The target is an Htaa domain-containing protein from Actinomycetes.

Target sequence: MTFLLWPVKSSLLRYVSALPDGALSVEDGAEADPEAGVFAFPGDPEDPSGRRFRGDLRLRAHGGMLFVRVARPALETVDGGGLALTVLAPGEGETEERLVLAHLAERARTDGAVLYDARLSEPGAALFGGYYRPGEELDPLEVRQD

Starting minibinder sequence: MKYRVNFSKFIGEFFVLEIDGKSLFMPVQDYTEEELRKYAREFLEEEAKDLKLNLTDEDIEELIEAFVEAKKKEQ

Structure prediction before any mutation:
Amino acid sequence: MTFLLWPVKSSLLRYVSALPDGALSVEDGAEADPEAGVFAFPGDPEDPSGRRFRGDLRLRAHGGMLFVRVARPALETVDGGGLALTVLAPGEGETEERLVLAHLAERARTDGAVLYDARLSEPGAALFGGYYRPGEELDPLEVRQD
Amino acid sequence: MKYRVNFSKFIGEFFVLEIDGKSLFMPVQDYTEEELRKYAREFLEEEAKDLKLNLTDEDIEELIEAFVEAKKKEQ
């Protein structure tokens, strides 16, 4: 089974953990891994490519003025041939739409794992409530086969 | 109602409530018991709304007591 292992942005998580109204939740098969310091998003069993993952991570502070959601992340090739991390985000009505959260660059490859650098995309910056600029460096993410 | 509340040292310090297939993380702060009860209530009400959990007022009171007990065991 494939896993996406990612802290998203450790400095943000530490900031939220120090706030009285900070909150974090994981569901849809995602788990926090305290030993590794990451969230683990399990591969979507209906996806043979190993590029789509289950999970819904939500992070909140400041009465909801800071709200970050990583839901059903996926690795996709975007126009121009680059690799991106996409997530579900609210669409109109009760629909959800995929959008690019971050652009990815392969940093390292080992037996059964690939590590990517991640940089926040322009639409991704909007999902982070405008607290980060497009191009902001996020924590590296890892795709691992177990 | 099935649930579990534990302490977790992760990227920060949290109490973790596991309920209805979800894990909800409330930051551990240097609270008095009175402050903990207040902030746990606010946390539970907001999380229940966001995650569409069907918690009665009695459920929330039970969960607040579970957070208080978890803090006592950490001391």
């Amino acid at each position: 089974m494939t896993f996406l292992l990612w802290p998203v942005k450790s400095s943000l998580l530490r900031y939220v953990s120090a706030l009285p109204d900070g909150a974090l939740s994981v569901e849809d098969g995602a788990e926090a891994d305290p030993e590794a310091g990451v969230f683990a998003f399990p591969g979507d069993p209906e996806d043979p490519s190993g590029r789509r993952f289950r999970g819904d991570l939500r992070l909140r502070a400041h009465g909801g003025m800071l709200f970050v959601r990583v839901a059903r992340p996926a690795l996709e090739t975007v126009d121009g041939g680059g690799l991106a991390l996409t997530v579900l985000a609210p669409g109109e009505g009760e629909t959800e739409e995929r959008l690019v959260l971050a652009h990815l660059a392969e940093r390292a490859r080992t037996d059964g794992a690939v590590l990517y650098d991640a940089r926040l995309s322009e639409p991704g910056a909007a999902l982070f409530g405008g607290y980060y600029r497009p191009g902001e460096e996020l924590d590296p993410l890892e795709v691992r086969q177990d | 109602m099935k649930y579990r509340v534990n302490f977790s040292k992760f990227i920060g310090e949290f109490f973790v409530l596991e309920i209805d297939g979800k894990s909800l993380f409330m930051p551990v702060q240097d609270y008095t018991e009175e402050e903990l009860r207040k902030y746990a209530r606010e946390f539970l009400e907001e999380e229940a709304k966001d995650l569409k959990l069907n918690l009665t007022d009695e459920d929330i009171e039970e969960l607040i007591e579970a957070f208080v007990e978890a803090k006592k065991k950490e001391q």

All structures and binding outcomes described here were predicted computationally, not measured.

The first design, F14H/F25M, was a poorer predicted binder than the starting sequence. Binder residue 14 went from resting against the target's Ser17 to hydrogen bonding with it. On the binder's third strand, Met25 kept the backbone hydrogen bond to target Leu24 and the nonpolar contacts with Leu24 and Ala32, and also reached Val26. Little was visibly lost at either position, so the contacts do not explain the result. The starting sequence remained the working design.

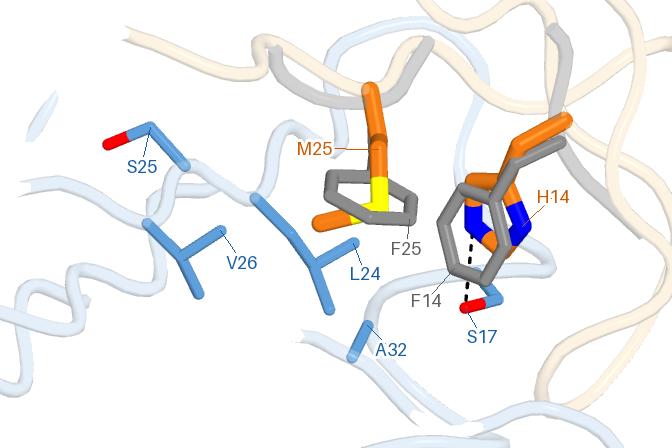
F14H/F25M near target Ser17, Leu24, Val26 and Ala32, with old side chains in gray, new ones in orange and target residues in blue. Here and below, any dashes link polar atoms that lie close in one sampled model; the description keeps to bonds found in a majority of the models.

The predicted effect of F10I/F25L was negative. Binder Phe10, in a loop, had lain across target Ala32, Asp33, Pro34, Gly37, Val38 and Phe39, whereas Ile10 reached only Glu35 and Gly37. Binder Leu25 stayed against target Leu24 but exchanged Ala32 for Phe39. Smaller aliphatic side chains may have covered this surface less well than the rings, although either change could have been responsible.

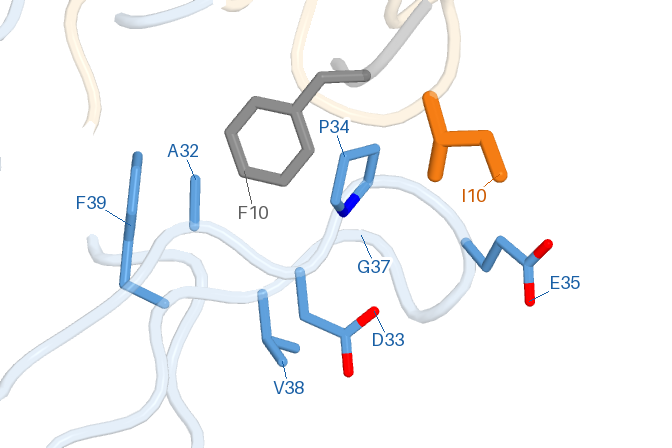
F10I beside the target stretch from Ala32 to Phe39.

F25A/Y31F was computed to be unfavorable. Binder Ala25 preserved the backbone pairing with target Leu24, but its methyl group could not reach Ala32. In a binder loop, Phe31 sat more closely against target Pro20 than tyrosine had. This was another setback involving the replacement of Phe25, which suggested that its ring was useful, though it was never changed alone.

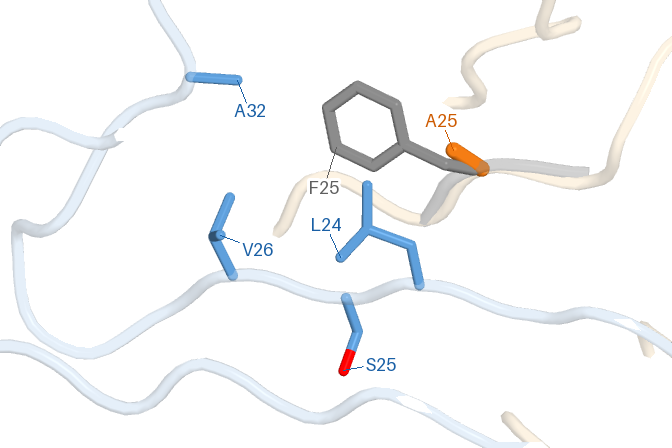
F25A with target Leu24, Ser25, Val26 and Ala32.

F10V/F43Y was expected to reduce affinity sharply. Valine removed the broad ring of binder Phe10, and tyrosine added a hydroxyl where Phe43, on the binder's helix, had met target Ala23. The complex could not be modelled reliably, so there were no new contacts to interpret.

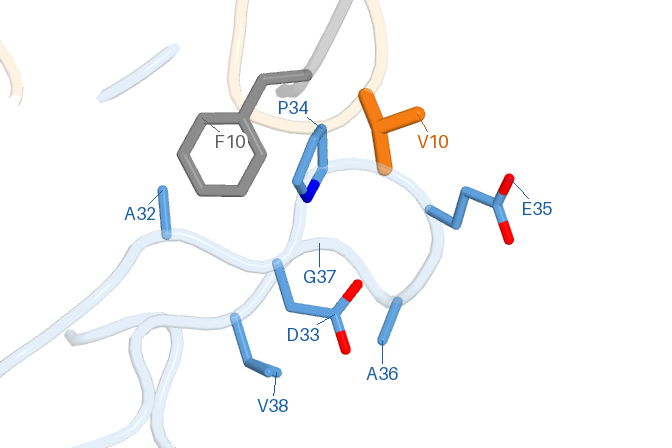
F10V and the target segment from Ala32 to Val38.

Y39S/E47K gave a much poorer predicted binder. Both positions lie on the binder's helix. Ser39 lost the contact that tyrosine had made with target Pro20, while Lys47 gave up a salt bridge to target Arg60 and only grazed Ala23, Leu24 and Ser25. Binder Gln29 also lost its hydrogen bonds to the backbone of target Ser17 and Ala18. Removing the ring and placing a positive charge near an arginine were both plausible costs.

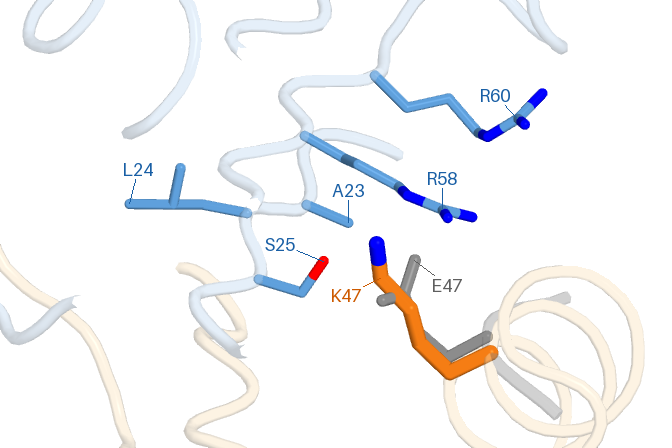
E47K with target Ala23, Leu24, Ser25, Arg58 and Arg60.

The single change D50M had a positive predicted effect. Asp50, on the binder's helix, had formed salt bridges with target Arg58 and Arg60 and a backbone hydrogen bond to Arg58. Met50 instead lay against both arginines and reached target Phe67. Arginine has a hydrocarbon stem beneath its charged tip, and covering this partly nonpolar surface was apparently worth more than the salt bridges, for which water competes. D50M entered the working design.

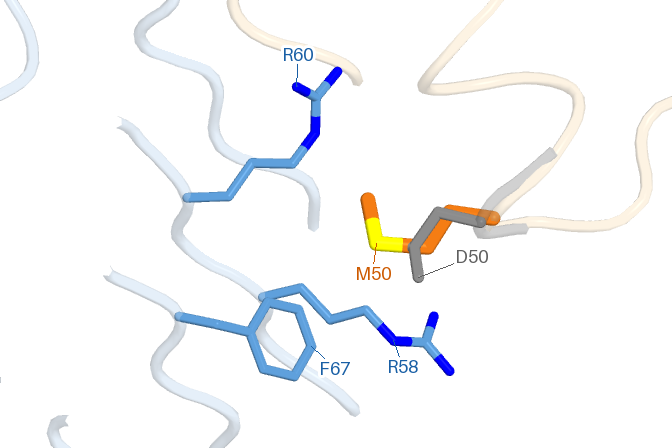
D50M beside target Arg58, Arg60 and Phe67.

F10M/L24M was computed to be strongly unfavorable. Binder Met10 retained target Ala32, Pro34, Gly37 and Val38 but lost Leu24, Asp33 and Phe39. Binder residue 24 only brushed the target strand before and after, while binder Leu51 shifted from target Arg58 to Ser25. The reduced coverage at position 10 was the more visible cost, but the two changes were not separated.

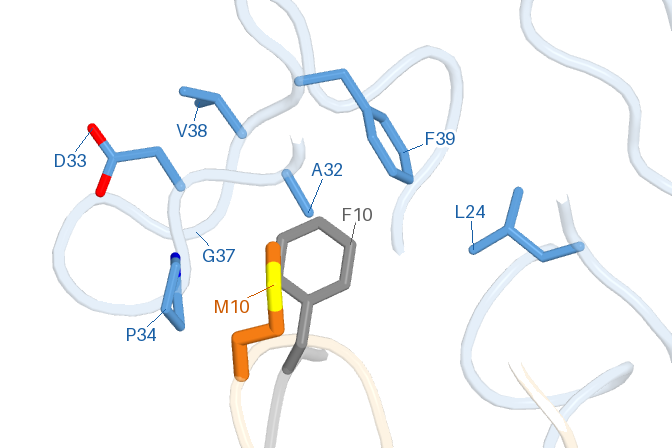
F10M with target Leu24, Ala32, Pro34, Gly37 and Phe39 among the surrounding residues.

Y31R/E47Q was expected to enhance affinity. Binder Tyr31 had scarcely reached target Pro20, whereas Arg31 donated a hydrogen bond to its backbone. Binder Gln47 lost the salt bridge to target Arg60 and made only glancing contact with Ala23, Leu24 and Ser25. Binder Glu46 formed a salt bridge with Arg60 instead, which may have compensated, and Met50 moved off that arginine. An acid at position 47 was evidently dispensable in this combination, and both changes were carried forward.

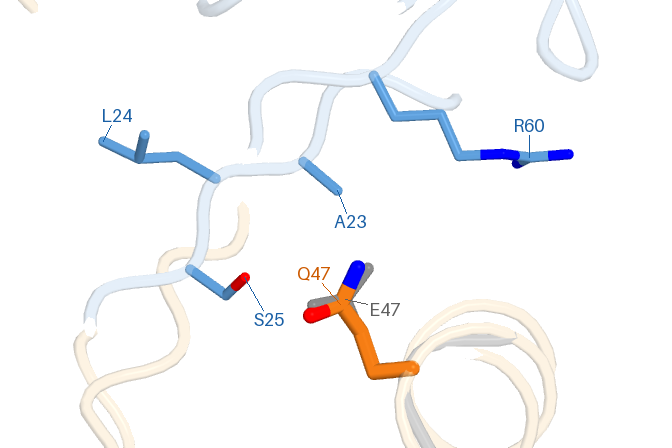
E47Q near target Ala23, Leu24, Ser25 and Arg60.

With F10K/F14W, the design became a better predicted binder. On the binder's second strand, Phe14 had touched only target Ser17, but the larger Trp14 spread over Val16, Ser17, Ala23 and Leu24. Binder Lys10 surrendered most of the old ring's contacts, staying against target Gly37 and hydrogen bonding through its backbone to Arg14. Binder Ile11 and Phe25 now met target Phe39, and Ser8 met Pro34, although Arg31 lost its hydrogen bond. The tryptophan and the rearranged contacts may explain why losing Phe10 was tolerated here, unlike in earlier designs. Both changes joined the working design.

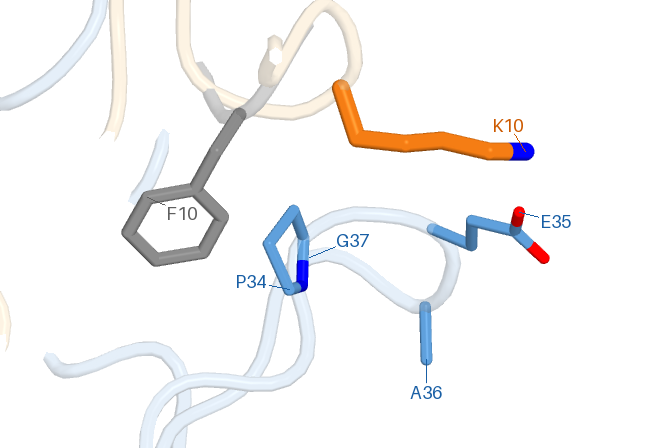
F10K near target Pro34, Glu35, Ala36 and Gly37, with the old binder laid onto the new pose.

I11G/L24M had a negative predicted effect. Ile11, in the binder's loop, had nestled against target Leu13, Gly37 and Phe39 and made a backbone hydrogen bond with Arg14. Glycine kept none of these firmly, and binder Met24 remained peripheral. Removing the nonpolar side chain, and perhaps loosening the loop, was the likelier cause.

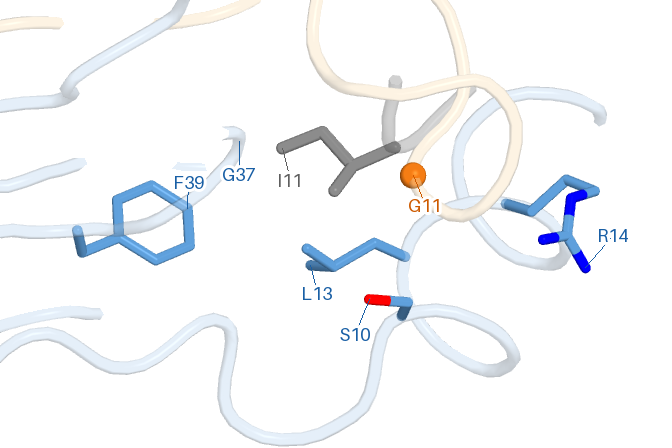
I11G with target Ser10, Leu13, Arg14, Gly37 and Phe39.

I11G/E13L was also computed to be unfavorable. This time binder Gly11 kept the backbone hydrogen bond with target Arg14, but the nonpolar contacts again disappeared, as did the hydrogen bond from binder Lys10. Binder residue 13 only skimmed target Ser17 as either glutamate or leucine. The two glycine designs together suggested that the isoleucine side chain itself mattered.

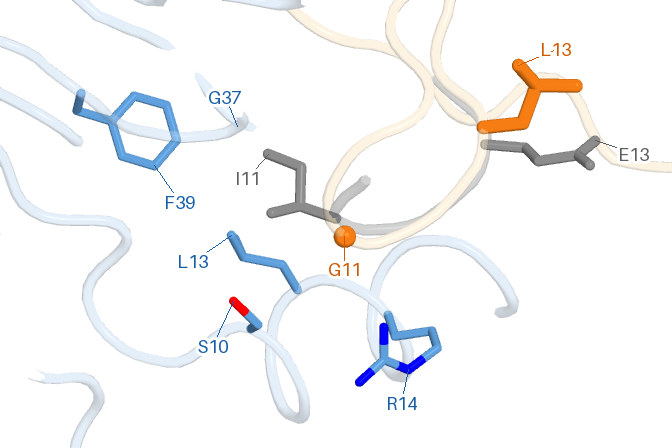
I11G/E13L, shown with target Ser10, Leu13, Arg14, Gly37 and Phe39.

For E13K/E46Y, the predicted effect was positive. Binder Glu46 no longer had a consistent target contact, whereas Tyr46 reached from the helix to target Ala23 and Arg60. Binder Gln47 gained a hydrogen bond to the backbone of target Leu24, Arg31 recovered its bond to Pro20, and Leu51 returned to Arg58. Binder Lys13 stayed at the margin, near target Ser17. The tyrosine offered the clearer explanation, since aromatic rings sit well against arginine, but the charge reversal could also have contributed. The working design took on both changes.

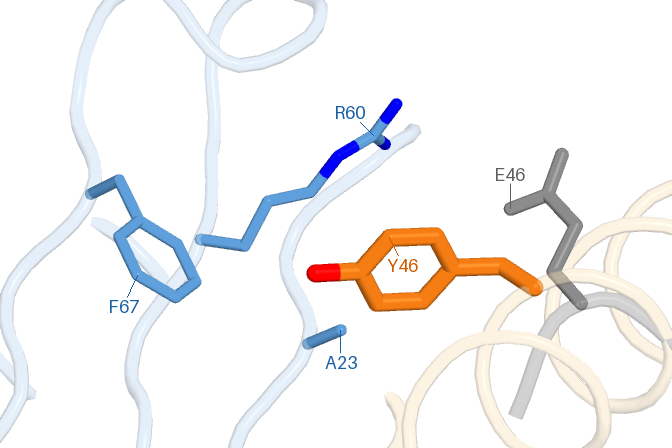
E46Y with target Ala23, Arg60 and Phe67.

W14F/L24F was a far poorer predicted binder. It shrank the binder's Trp14, which had spanned target Val16, Ser17, Ala23 and Leu24, and enlarged binder Leu24, which had rested on target Ser25. No dependable binding arrangement emerged. Phe14 had been compatible with the starting complex, so either the design had come to rely on tryptophan or the ring at position 24 was disruptive.

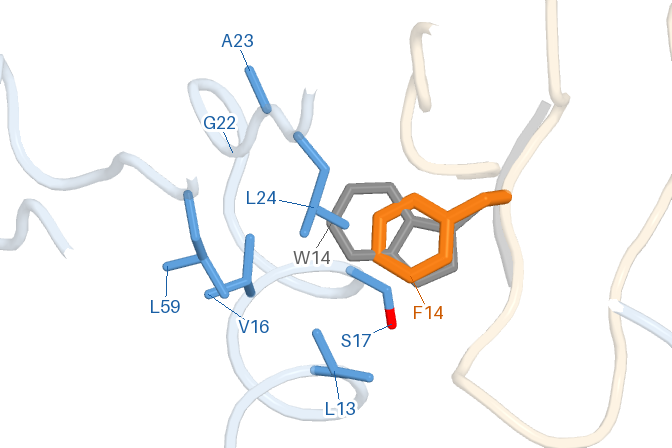
W14F with target Val16, Ser17, Ala23, Leu24 and their neighbors.

S8L/K10A was expected to leave affinity about the same. Binder Leu8 touched target Pro34, as serine had. Binder Ala10 lost the contacts with target Glu35 and Gly37 but kept the backbone hydrogen bond to Arg14. This suggested that the lysine side chain contributed little, unless Leu8 offset its loss. Neither change was adopted.

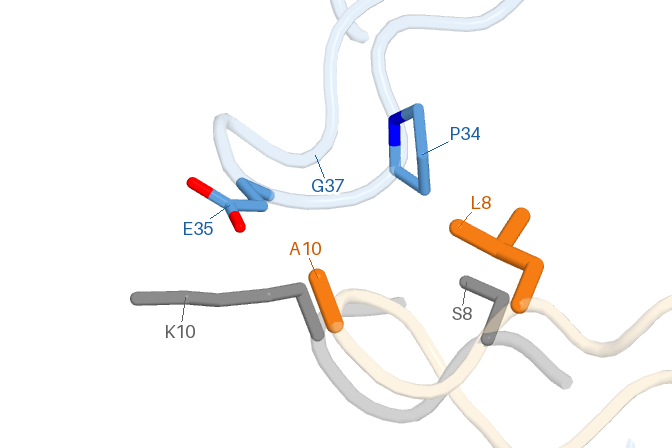
S8L/K10A beside target Pro34, Glu35 and Gly37.

R31K/F43M had a strongly negative predicted effect. Binder Lys31 kept the positive charge but not the hydrogen bond to target Pro20, and binder Met43 met target Asp21 instead of Ala23. Binder Gln29 also lost its hydrogen bonds to the backbone of target Ala18 and Leu19. An earlier design had improved despite losing the Arg31 bond, so the missing Phe43 ring and the disturbance of Gln29 may have mattered more.

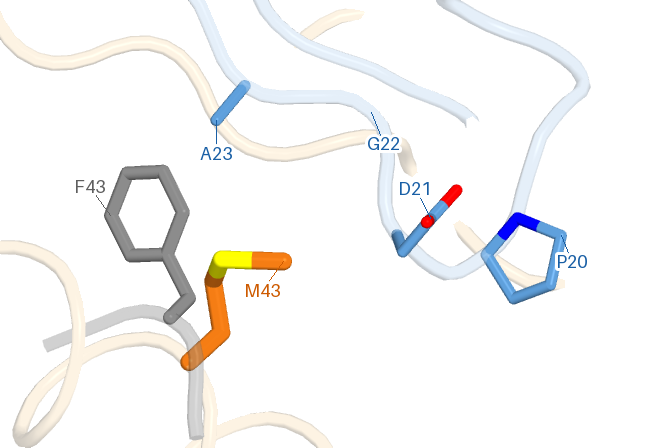
F43M with target Pro20, Asp21, Gly22 and Ala23.

I11R/Q47E was expected to reduce affinity. Binder Arg11 found no stable contact, abandoning the nonpolar site at target Leu13 and Phe39. The loop rearranged, with binder Ser8 and Lys9 engaging target Glu35 while Lys10 let go of Arg14 and Gly37. Binder Glu47 restored the salt bridge to target Arg60 at the expense of the hydrogen bond to Leu24. The new charge pairs apparently did not make up for these losses.

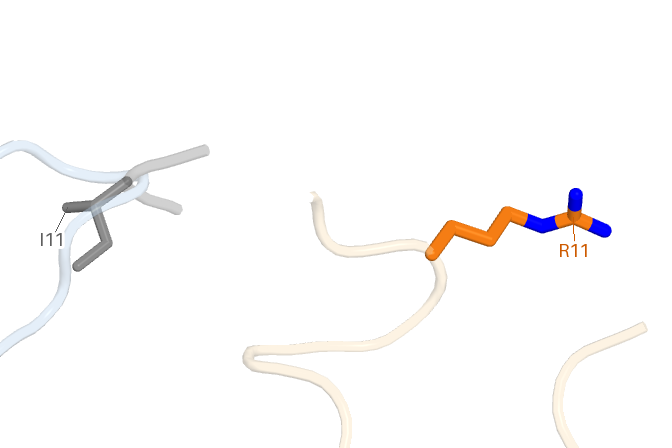
I11R, with the old binder laid onto the new pose and no target residue close enough to be drawn.

The best design overall carried F10K/E13K/F14W/Y31R/E46Y/E47Q/D50M. It was a far better predicted binder than the starting sequence, and its interface was modelled with confidence.

Final sequence: MKYRVNFSKKIGKWFVLEIDGKSLFMPVQDRTEEELRKYAREFLEYQAKMLKLNLTDEDIEELIEAFVEAKKKEQ

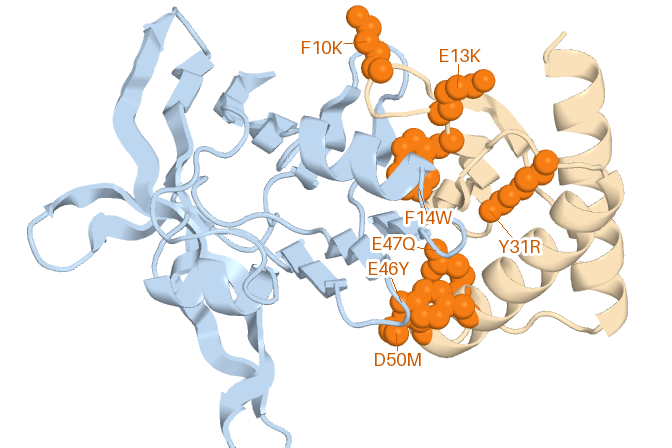
The final complex, with the target in pale blue, the binder in pale orange and side chains that differ from the start as orange spheres.

The predictions favored a binder that paired its backbone with target Leu24 and Val26, through binder positions 25 and 23, and surrounded that pairing with large nonpolar side chains. These were binder Ile11 against target Leu13 and Phe39, Trp14 across Val16, Ser17, Ala23 and Leu24, and Phe25 against Leu24, Ala32 and Phe39. On the binder's helix, they favored rings at positions 39, 43 and 46, facing target Pro20, Ala23 and Arg60, and methionine over aspartate at position 50, beside Arg58. Hydrogen bond donors suited binder positions 29, 31 and 47, which addressed the target's backbone.

The predictions argued against glycine or arginine at binder position 11, smaller side chains at 14, 25 and 39, replacing Phe43, and assuming that the target's arginines need acidic partners. Position 10 accepted lysine or alanine once Trp14 was present, whereas designs that replaced its ring before then had fared worse. Only D50M was tested alone, so the other preferences remain inferences from combined changes.